Biochemist: What surface of the target does this antibody cover?

Structural biologist: The target is a conserved domain protein from Enterobacterales, and the antibody Fv covers a largely hydrophobic helical face, a loop bearing two phenylalanines and a lysine-rich strand. The structures and the changes in binding are all computed, not measured.

Biochemist: Here is the target sequence: MKLIYCKFFKKKMPQLESQPFPGKLGKRIFYEISKEAWNFWIVQQTILINEKNIDVSSKENREFLMKKMEDFFFLK

And the starting Fv, numbered sequentially along each chain: VH: EVQLVQSGAEVKKPGSSVKVSCKASGYLFIADVMHWVRQAPGQGLEWIGEIIPGSGFTNYNQKFKDRATLTVDKSTSTAYMELSSLRSEDTAVYYCARLYVTLDTNQGLDIWGQGTLVTVSS VL: DIQMTQSPSSVSASVGDRVTITCKASQGIDKQVAWYQQKPGKSPKLLIYAGGKLQSGVPSRFSDSGSGTDFTLTISSLQPEDFATYFCQQVVGFSLTFGGGTKVEIK

The predicted pose of the binder on its target:
Amino acid sequence: MKLIYCKFFKKKMPQLESQPFPGKLGKRIFYEISKEAWNFWIVQQTILINEKNIDVSSKENREFLMKKMEDFFFLK
Amino acid sequence: EVQLVQSGAEVKKPGSSVKVSCKASGYLFIADVMHWVRQAPGQGLEWIGEIIPGSGFTNYNQKFKDRATLTVDKSTSTAYMELSSLRSEDTAVYYCARLYVTLDTNQGLDIWGQGTLVTVSS
Amino acid sequence: DIQMTQSPSSVSASVGDRVTITCKASQGIDKQVAWYQQKPGKSPKLLIYAGGKLQSGVPSRFSDSGSGTDFTLTISSLQPEDFATYFCQQVVGFSLTFGGGTKVEIK
């Protein structure tokens, strides 16, 4: 299991097994965000979707969730 | 209010196992990390391991890796630590403690259970 | 693993004294040390988060400093309620480790 310095947990944690989605943000998450920090976001995303009744088939809503994800991992 | 309430004291014979429970309340159990720490009489703090209730991820101190098992029951917000093949040197107070995780980089075991004394004697 | 060497193992001090407790890490760990206080028969209590933030309710006489491998906890003016054992903890490694503890006793 490869360890990385996870910017969310601020400690060494196991890396994701692969880049979670294409593009610059997906690559950044692969190198800077641990597998368990990704799992924390999945929990947070589920809560956000349910509380706001977000229809994930909508492109606009998927873009909203992408921005929230970036803030969750990297906002100081 | 945030609380961790542990099961009561136990007296065990060498070679047996013990399972200590830690019930969490007042926070979202799957959103934080649970740690286990022990303290032998008159001694310092020794980290046993951690579990992330949301994913089931576990990480153990190498000293305990073959004997300790951390689990959770998400439906009751309860964490468990099981230690097998008990020896007299395993006599200690066992604590559960929550690692507070925030976006602002502050990390620490901010809430501790009351401790569970496990005495290993013949 | 990152080992934490804490010193002194004990210190005798009077009310009003400045008390300094030192932890040395076996390898560089930026400013990522947490500090705990433990009174006899009680669970440990977080004093200072890794990163230097005081826990809610902790008096400002407690502070930490240091970077790299050398870290200190300072009690600027010891109070009667500060007689306890203190532990440092690194939180950067994959495994977490505590220092051996420093007992602060009444002189």

What happens with glutamate in place of light Leu96, in CDR-L3?

Structural biologist: Predicted binding is much weaker. The leucine only grazes target Lys11, and the variant cannot be placed reliably. Heavy Glu50 already forms a salt bridge with that lysine, so another acid may pay for shedding water without gaining a partner of its own.

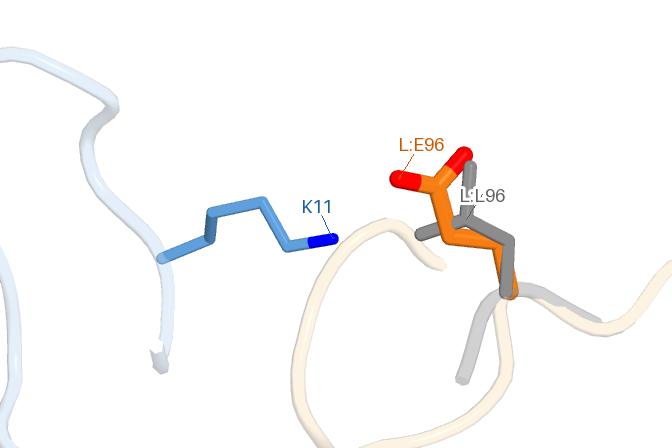
Glutamate in place of light Leu96, overlaid on the earlier pose near target Lys11, with the old side chain gray, the new one orange and the target blue. Throughout, dashed lines are the polar contacts of just the one model drawn; the description keeps to bonds found in a majority of the models.

Biochemist: And arginine in place of heavy Phe57, in CDR-H2?

Structural biologist: Predicted affinity is lower than for the start. The ring lies against target Met13, Pro14 and Glu36, whereas the arginine variant has no dependable pose. A flexible, charged chain probably covers methionine and proline less well than a flat hydrophobic ring.

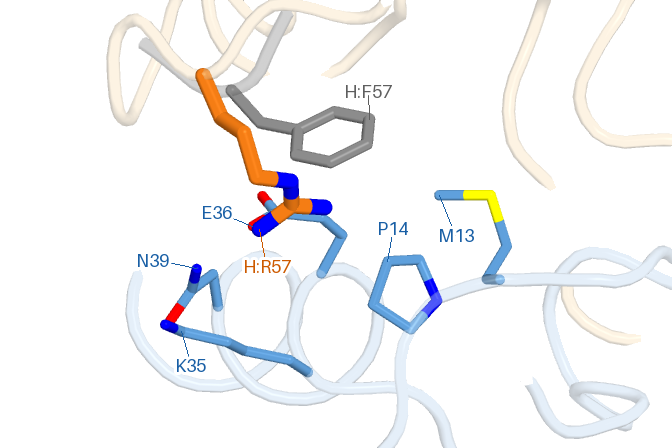
Arginine in place of heavy Phe57, overlaid on the earlier pose near target Met13, Pro14 and Glu36.

Biochemist: What about glutamate in place of light Val92, in CDR-L3?

Structural biologist: That swap is expected to hurt. The valine makes a backbone-to-backbone hydrogen bond with target Lys12, and where the glutamate would sit is uncertain. Valine favors an extended backbone, which may matter more here than a charge complementary to the nearby lysines.

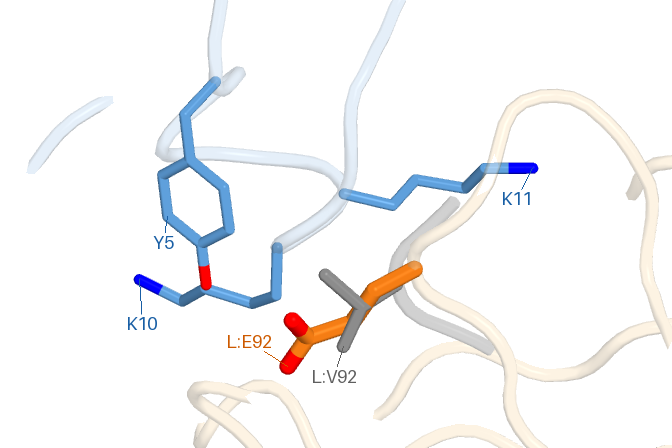
Glutamate in place of light Val92, overlaid on the earlier pose near target Tyr5, Lys10 and Lys11.

Biochemist: How does lysine in place of heavy Gln107, in CDR-H3, fare?

Structural biologist: The modelled interaction gets much weaker, so the start remains the running best. Glutamine hydrogen-bonds to the backbone of target Phe9. No trustworthy pose emerges with lysine, but repulsion from target Lys10 and Lys11 is a plausible cause.

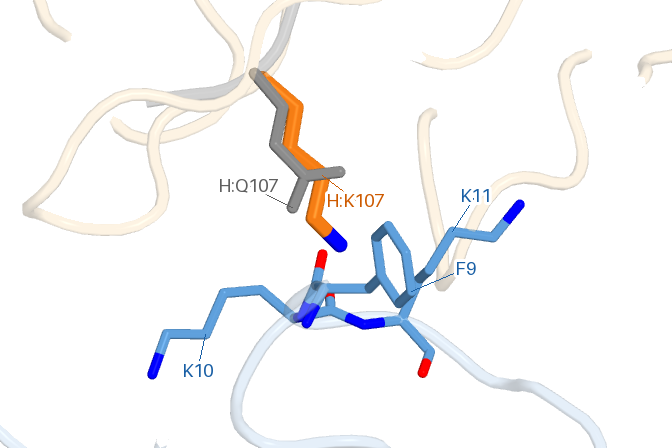
Lysine in place of heavy Gln107, overlaid on the earlier pose near target Phe9, Lys10 and Lys11.

Biochemist: What does alanine in place of heavy Asp32, in CDR-H1, do?

Structural biologist: Predicted binding is much stronger, and this becomes the running best. Either residue only brushes target Phe40, but the pose shifts. Heavy Val33 now rests on Phe40, while heavy Val101 gains contact with target Phe72 and a backbone hydrogen bond to target Gln44. In exchange, Val101 leaves target Phe9, and the hydrogen bonds from heavy Gln107 to Phe9 and from light Val92 to target Lys12 disappear. Removing a charge beside Phe40 likely lets the heavy chain settle onto the hydrophobic face.

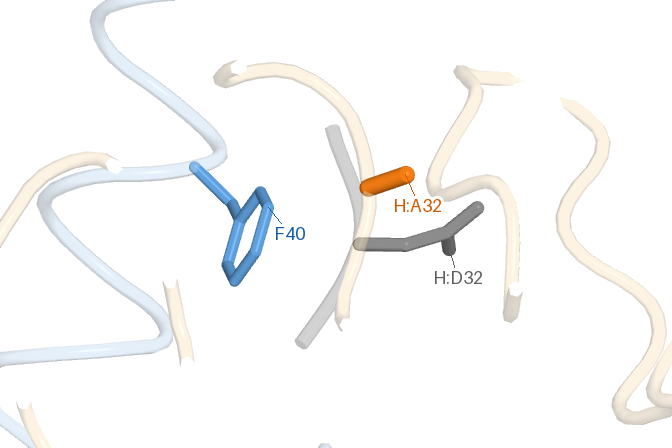
Alanine in place of heavy Asp32, beside target Phe40.

Biochemist: With that alanine carried forward, what about isoleucine in place of light Phe94, in CDR-L3?

Structural biologist: Predicted affinity is essentially unchanged, and phenylalanine stays. In this pose, both side chains make only glancing contact with target Lys11, so trading one hydrophobic group for another seems to matter little.

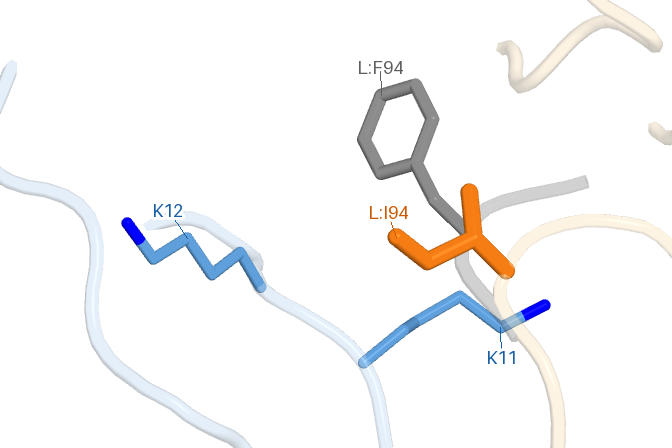
Isoleucine in place of light Phe94, with target Lys11 and Lys12.

Biochemist: And valine in place of heavy Thr102, in CDR-H3?

Structural biologist: It is expected to hurt a great deal. Threonine skims target Gln44 and Phe72, and valine actually sits more closely against Gln44. Its neighbors suffer, though: heavy Val101 loses its hydrogen bond to Gln44 and its contact with Phe72, and heavy Leu103 comes away from target Trp41. Threonine and valine are nearly the same shape, so the hydroxyl may be supporting the loop's conformation.

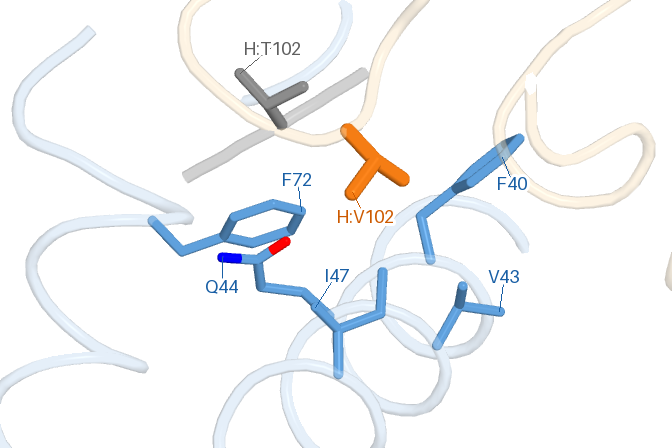
Valine in place of heavy Thr102, with target Phe40, Val43, Gln44, Ile47 and Phe72.

Biochemist: What comes of tryptophan in place of light Leu96?

Structural biologist: The modelled interaction stays about level, so leucine is retained. In the running best it has no consistent target contact. Tryptophan just reaches target Lys11, while light Val92 loses its packing against target Lys10. Since this much bulk is tolerated, the earlier trouble with glutamate probably comes from its charge.

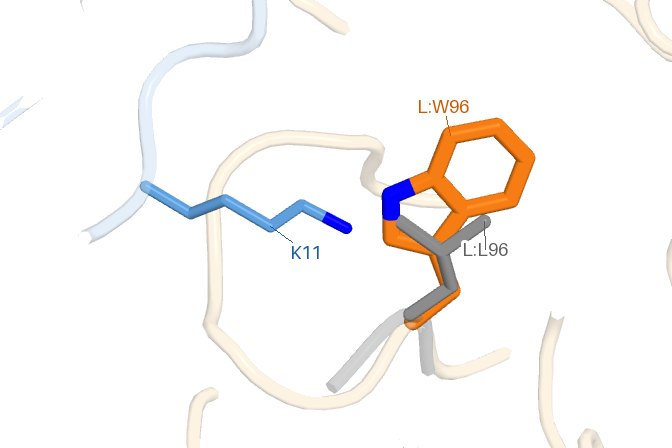
Tryptophan in place of light Leu96, near target Lys11.

Biochemist: How about valine in place of heavy Leu103, in CDR-H3?

Structural biologist: Predicted binding is weaker. Both residues nestle against target Trp41, Gln44 and Leu48, but the leucine's backbone hydrogen bond to target Lys76 is missing with valine. The shorter side chain may also fill this patch less completely.

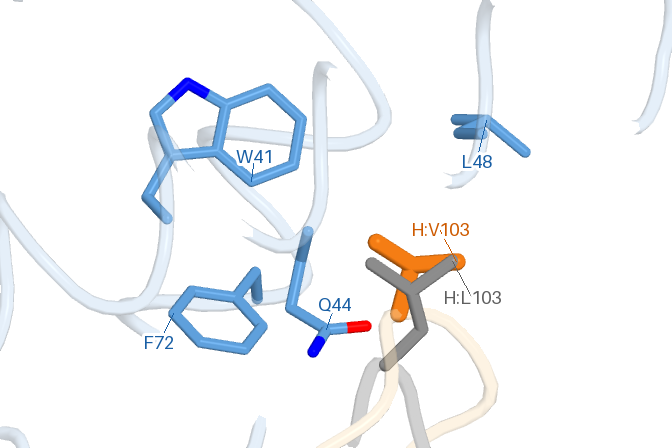
Valine in place of heavy Leu103, with target Trp41, Gln44, Leu48 and Phe72.

Biochemist: And serine in place of heavy Val101, in the same loop?

Structural biologist: Predicted affinity is far lower. Valine sits among target Phe8, Phe40 and Phe72, with its backbone bonded to target Gln44, and the serine variant finds no convincing pose. A small polar group presumably leaves that aromatic cluster poorly filled.

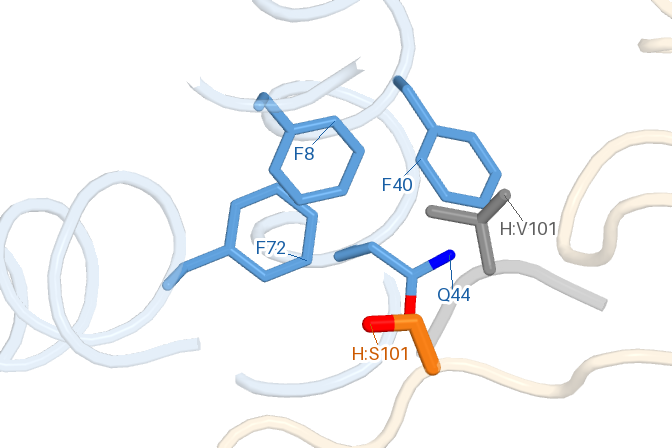
Serine in place of heavy Val101, with target Phe8, Phe40, Gln44 and Phe72.

Biochemist: What happens in the round with phenylalanine in place of heavy Thr105, also in CDR-H3?

Structural biologist: The modelled interaction gets stronger, and the swap joins heavy Ala32 in the running best. Threonine has only marginal contact with target Phe8, Phe72 and Lys76, whereas the new ring packs against target Phe8 and Phe9. Heavy Leu28 also meets target Ile47, and heavy Gln107 recovers its hydrogen bond to the Phe9 backbone. The ring appears to cover aromatic surface that threonine is too small to reach.

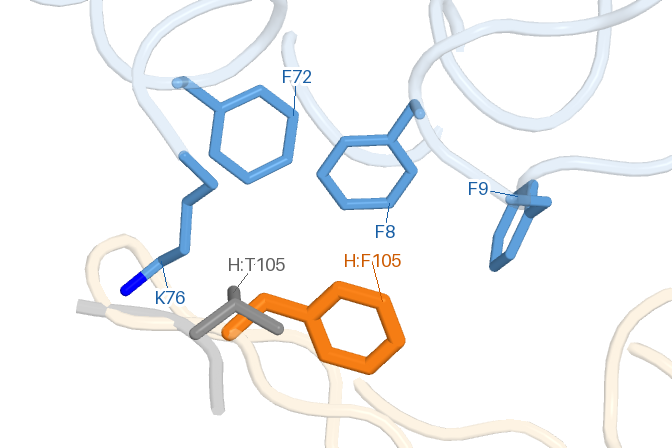
Phenylalanine in place of heavy Thr105, with target Phe8, Phe9, Phe72 and Lys76.

Biochemist: On that background, what about leucine in place of heavy Val101?

Structural biologist: Predicted binding is much weaker. Leucine keeps the contacts with target Phe8 and Phe40 and the bond to Gln44, but loses Phe72. Heavy Phe105 and Gln107 both let go of target Phe9. My inference is that the longer, differently branched side chain fits poorly and disturbs the loop.

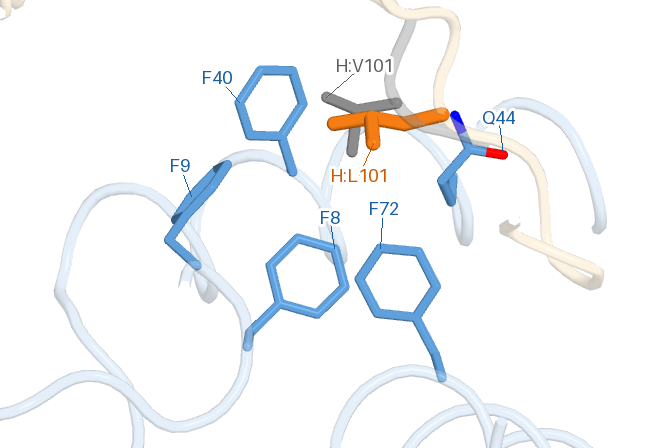
Leucine in place of heavy Val101, with target Phe8, Phe9, Phe40, Gln44 and Phe72.

Biochemist: What does asparagine in place of heavy Ser55, in CDR-H2, give?

Structural biologist: Lower predicted affinity, so serine stays. Both residues hydrogen-bond to target Glu36, and the contacts do not explain the difference.

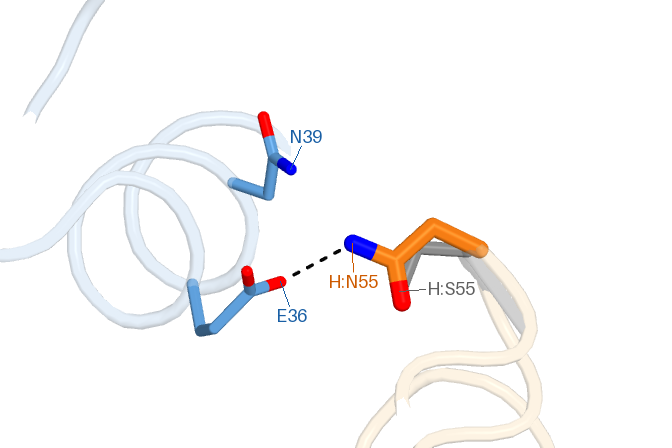
Asparagine in place of heavy Ser55, with target Glu36 and Asn39.

Biochemist: And asparagine in place of light Phe94?

Structural biologist: This swap is expected to help, and it enters the running best. Going into this round, the phenylalanine leans on target Leu3 and Lys12. Asparagine trades that packing for a hydrogen bond to the Lys12 backbone. An amide can pair with the exposed backbone of a strand, as the side chains of phenylalanine and isoleucine cannot, which may account for the gain.

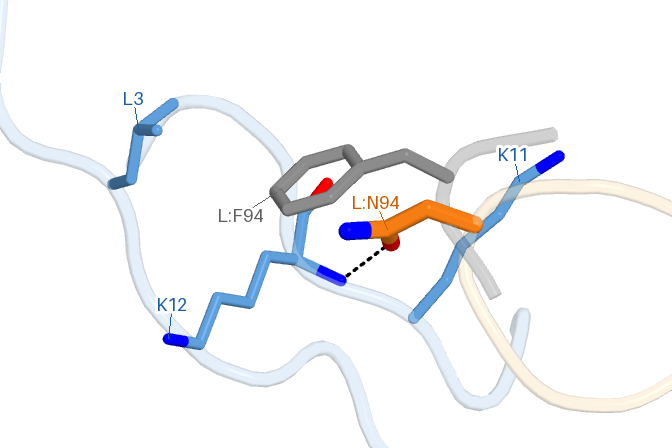
Asparagine in place of light Phe94, with target Leu3, Lys11 and Lys12.

Biochemist: With light Asn94 present, how does leucine in place of heavy Val101 fare?

Structural biologist: Again the modelled interaction gets far weaker. Leucine holds on to target Phe8, Phe40 and Gln44 and picks up Phe9, and heavy Asp104 gains a backbone hydrogen bond to target Lys76. Yet contact with target Phe72 is lost, as before. That shared loss suggests that fit within the aromatic cluster outweighs additions around it.

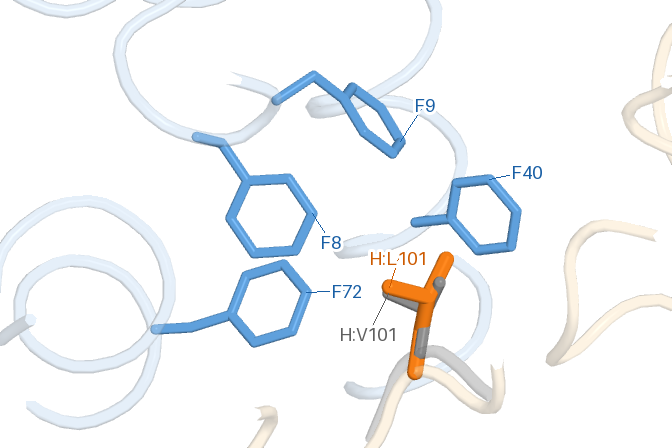
Leucine in place of heavy Val101, with target Phe8, Phe9, Phe40 and Phe72.

Biochemist: What about arginine in place of heavy Leu103?

Structural biologist: Predicted binding is weaker, and leucine stays. Arginine retains the packing against target Gln44 and Leu48, reaches Phe72, hydrogen-bonds to Gln44 and forms a salt bridge with target Glu51, but it gives up Trp41. The new polar contacts may not repay the cost of bringing a charge onto a hydrophobic patch. Taken with the valine result, the site seems to prefer both leucine's length and its nonpolar character.

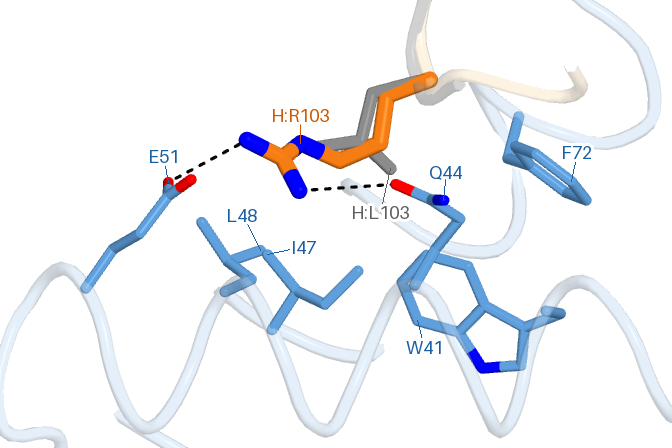
Arginine in place of heavy Leu103, with target Trp41, Gln44, Leu48, Glu51 and Phe72.

Biochemist: Which design ranks highest overall?

Structural biologist: The one with alanine in place of heavy Asp32, phenylalanine in place of heavy Thr105 and asparagine in place of light Phe94. Its predicted binding is much stronger than the start's, and its interface is modelled with confidence.

Its sequence is: VH: EVQLVQSGAEVKKPGSSVKVSCKASGYLFIAAVMHWVRQAPGQGLEWIGEIIPGSGFTNYNQKFKDRATLTVDKSTSTAYMELSSLRSEDTAVYYCARLYVTLDFNQGLDIWGQGTLVTVSS VL: DIQMTQSPSSVSASVGDRVTITCKASQGIDKQVAWYQQKPGKSPKLLIYAGGKLQSGVPSRFSDSGSGTDFTLTISSLQPEDFATYFCQQVVGNSLTFGGGTKVEIK

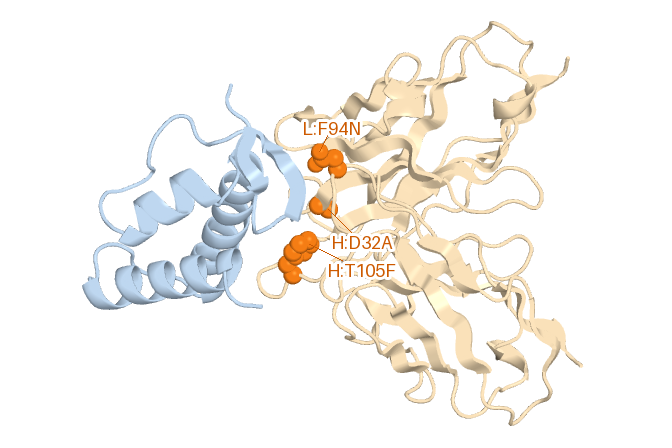
The whole final complex, with the target pale blue, the binder pale orange and the side chains that differ from the start as orange spheres.

Biochemist: So what does this target want from a binder?

Structural biologist: The predictions favor a closely fitted hydrophobic CDR-H3: heavy Val101 among target Phe8, Phe40 and Phe72, heavy Leu103 against target Trp41 and Leu48, and an aromatic ring at heavy position 105 over target Phe8 and Phe9. Beside that core, they favor a small, uncharged residue at heavy position 32 and the ring of heavy Phe57 on target Met13 and Pro14. Polar contacts complete the modelled interface, with heavy Glu50 paired to target Lys11, heavy Ser55 to target Glu36 and light Asn94 to the backbone of target Lys12.

They disfavor acids at light positions 92 and 96, despite the target's lysines, and positive charges at heavy positions 57, 103 and 107. They also argue against assuming that a conservative swap is safe in CDR-H3, where leucine at heavy position 101 and valine at 102 or 103 are each expected to hurt.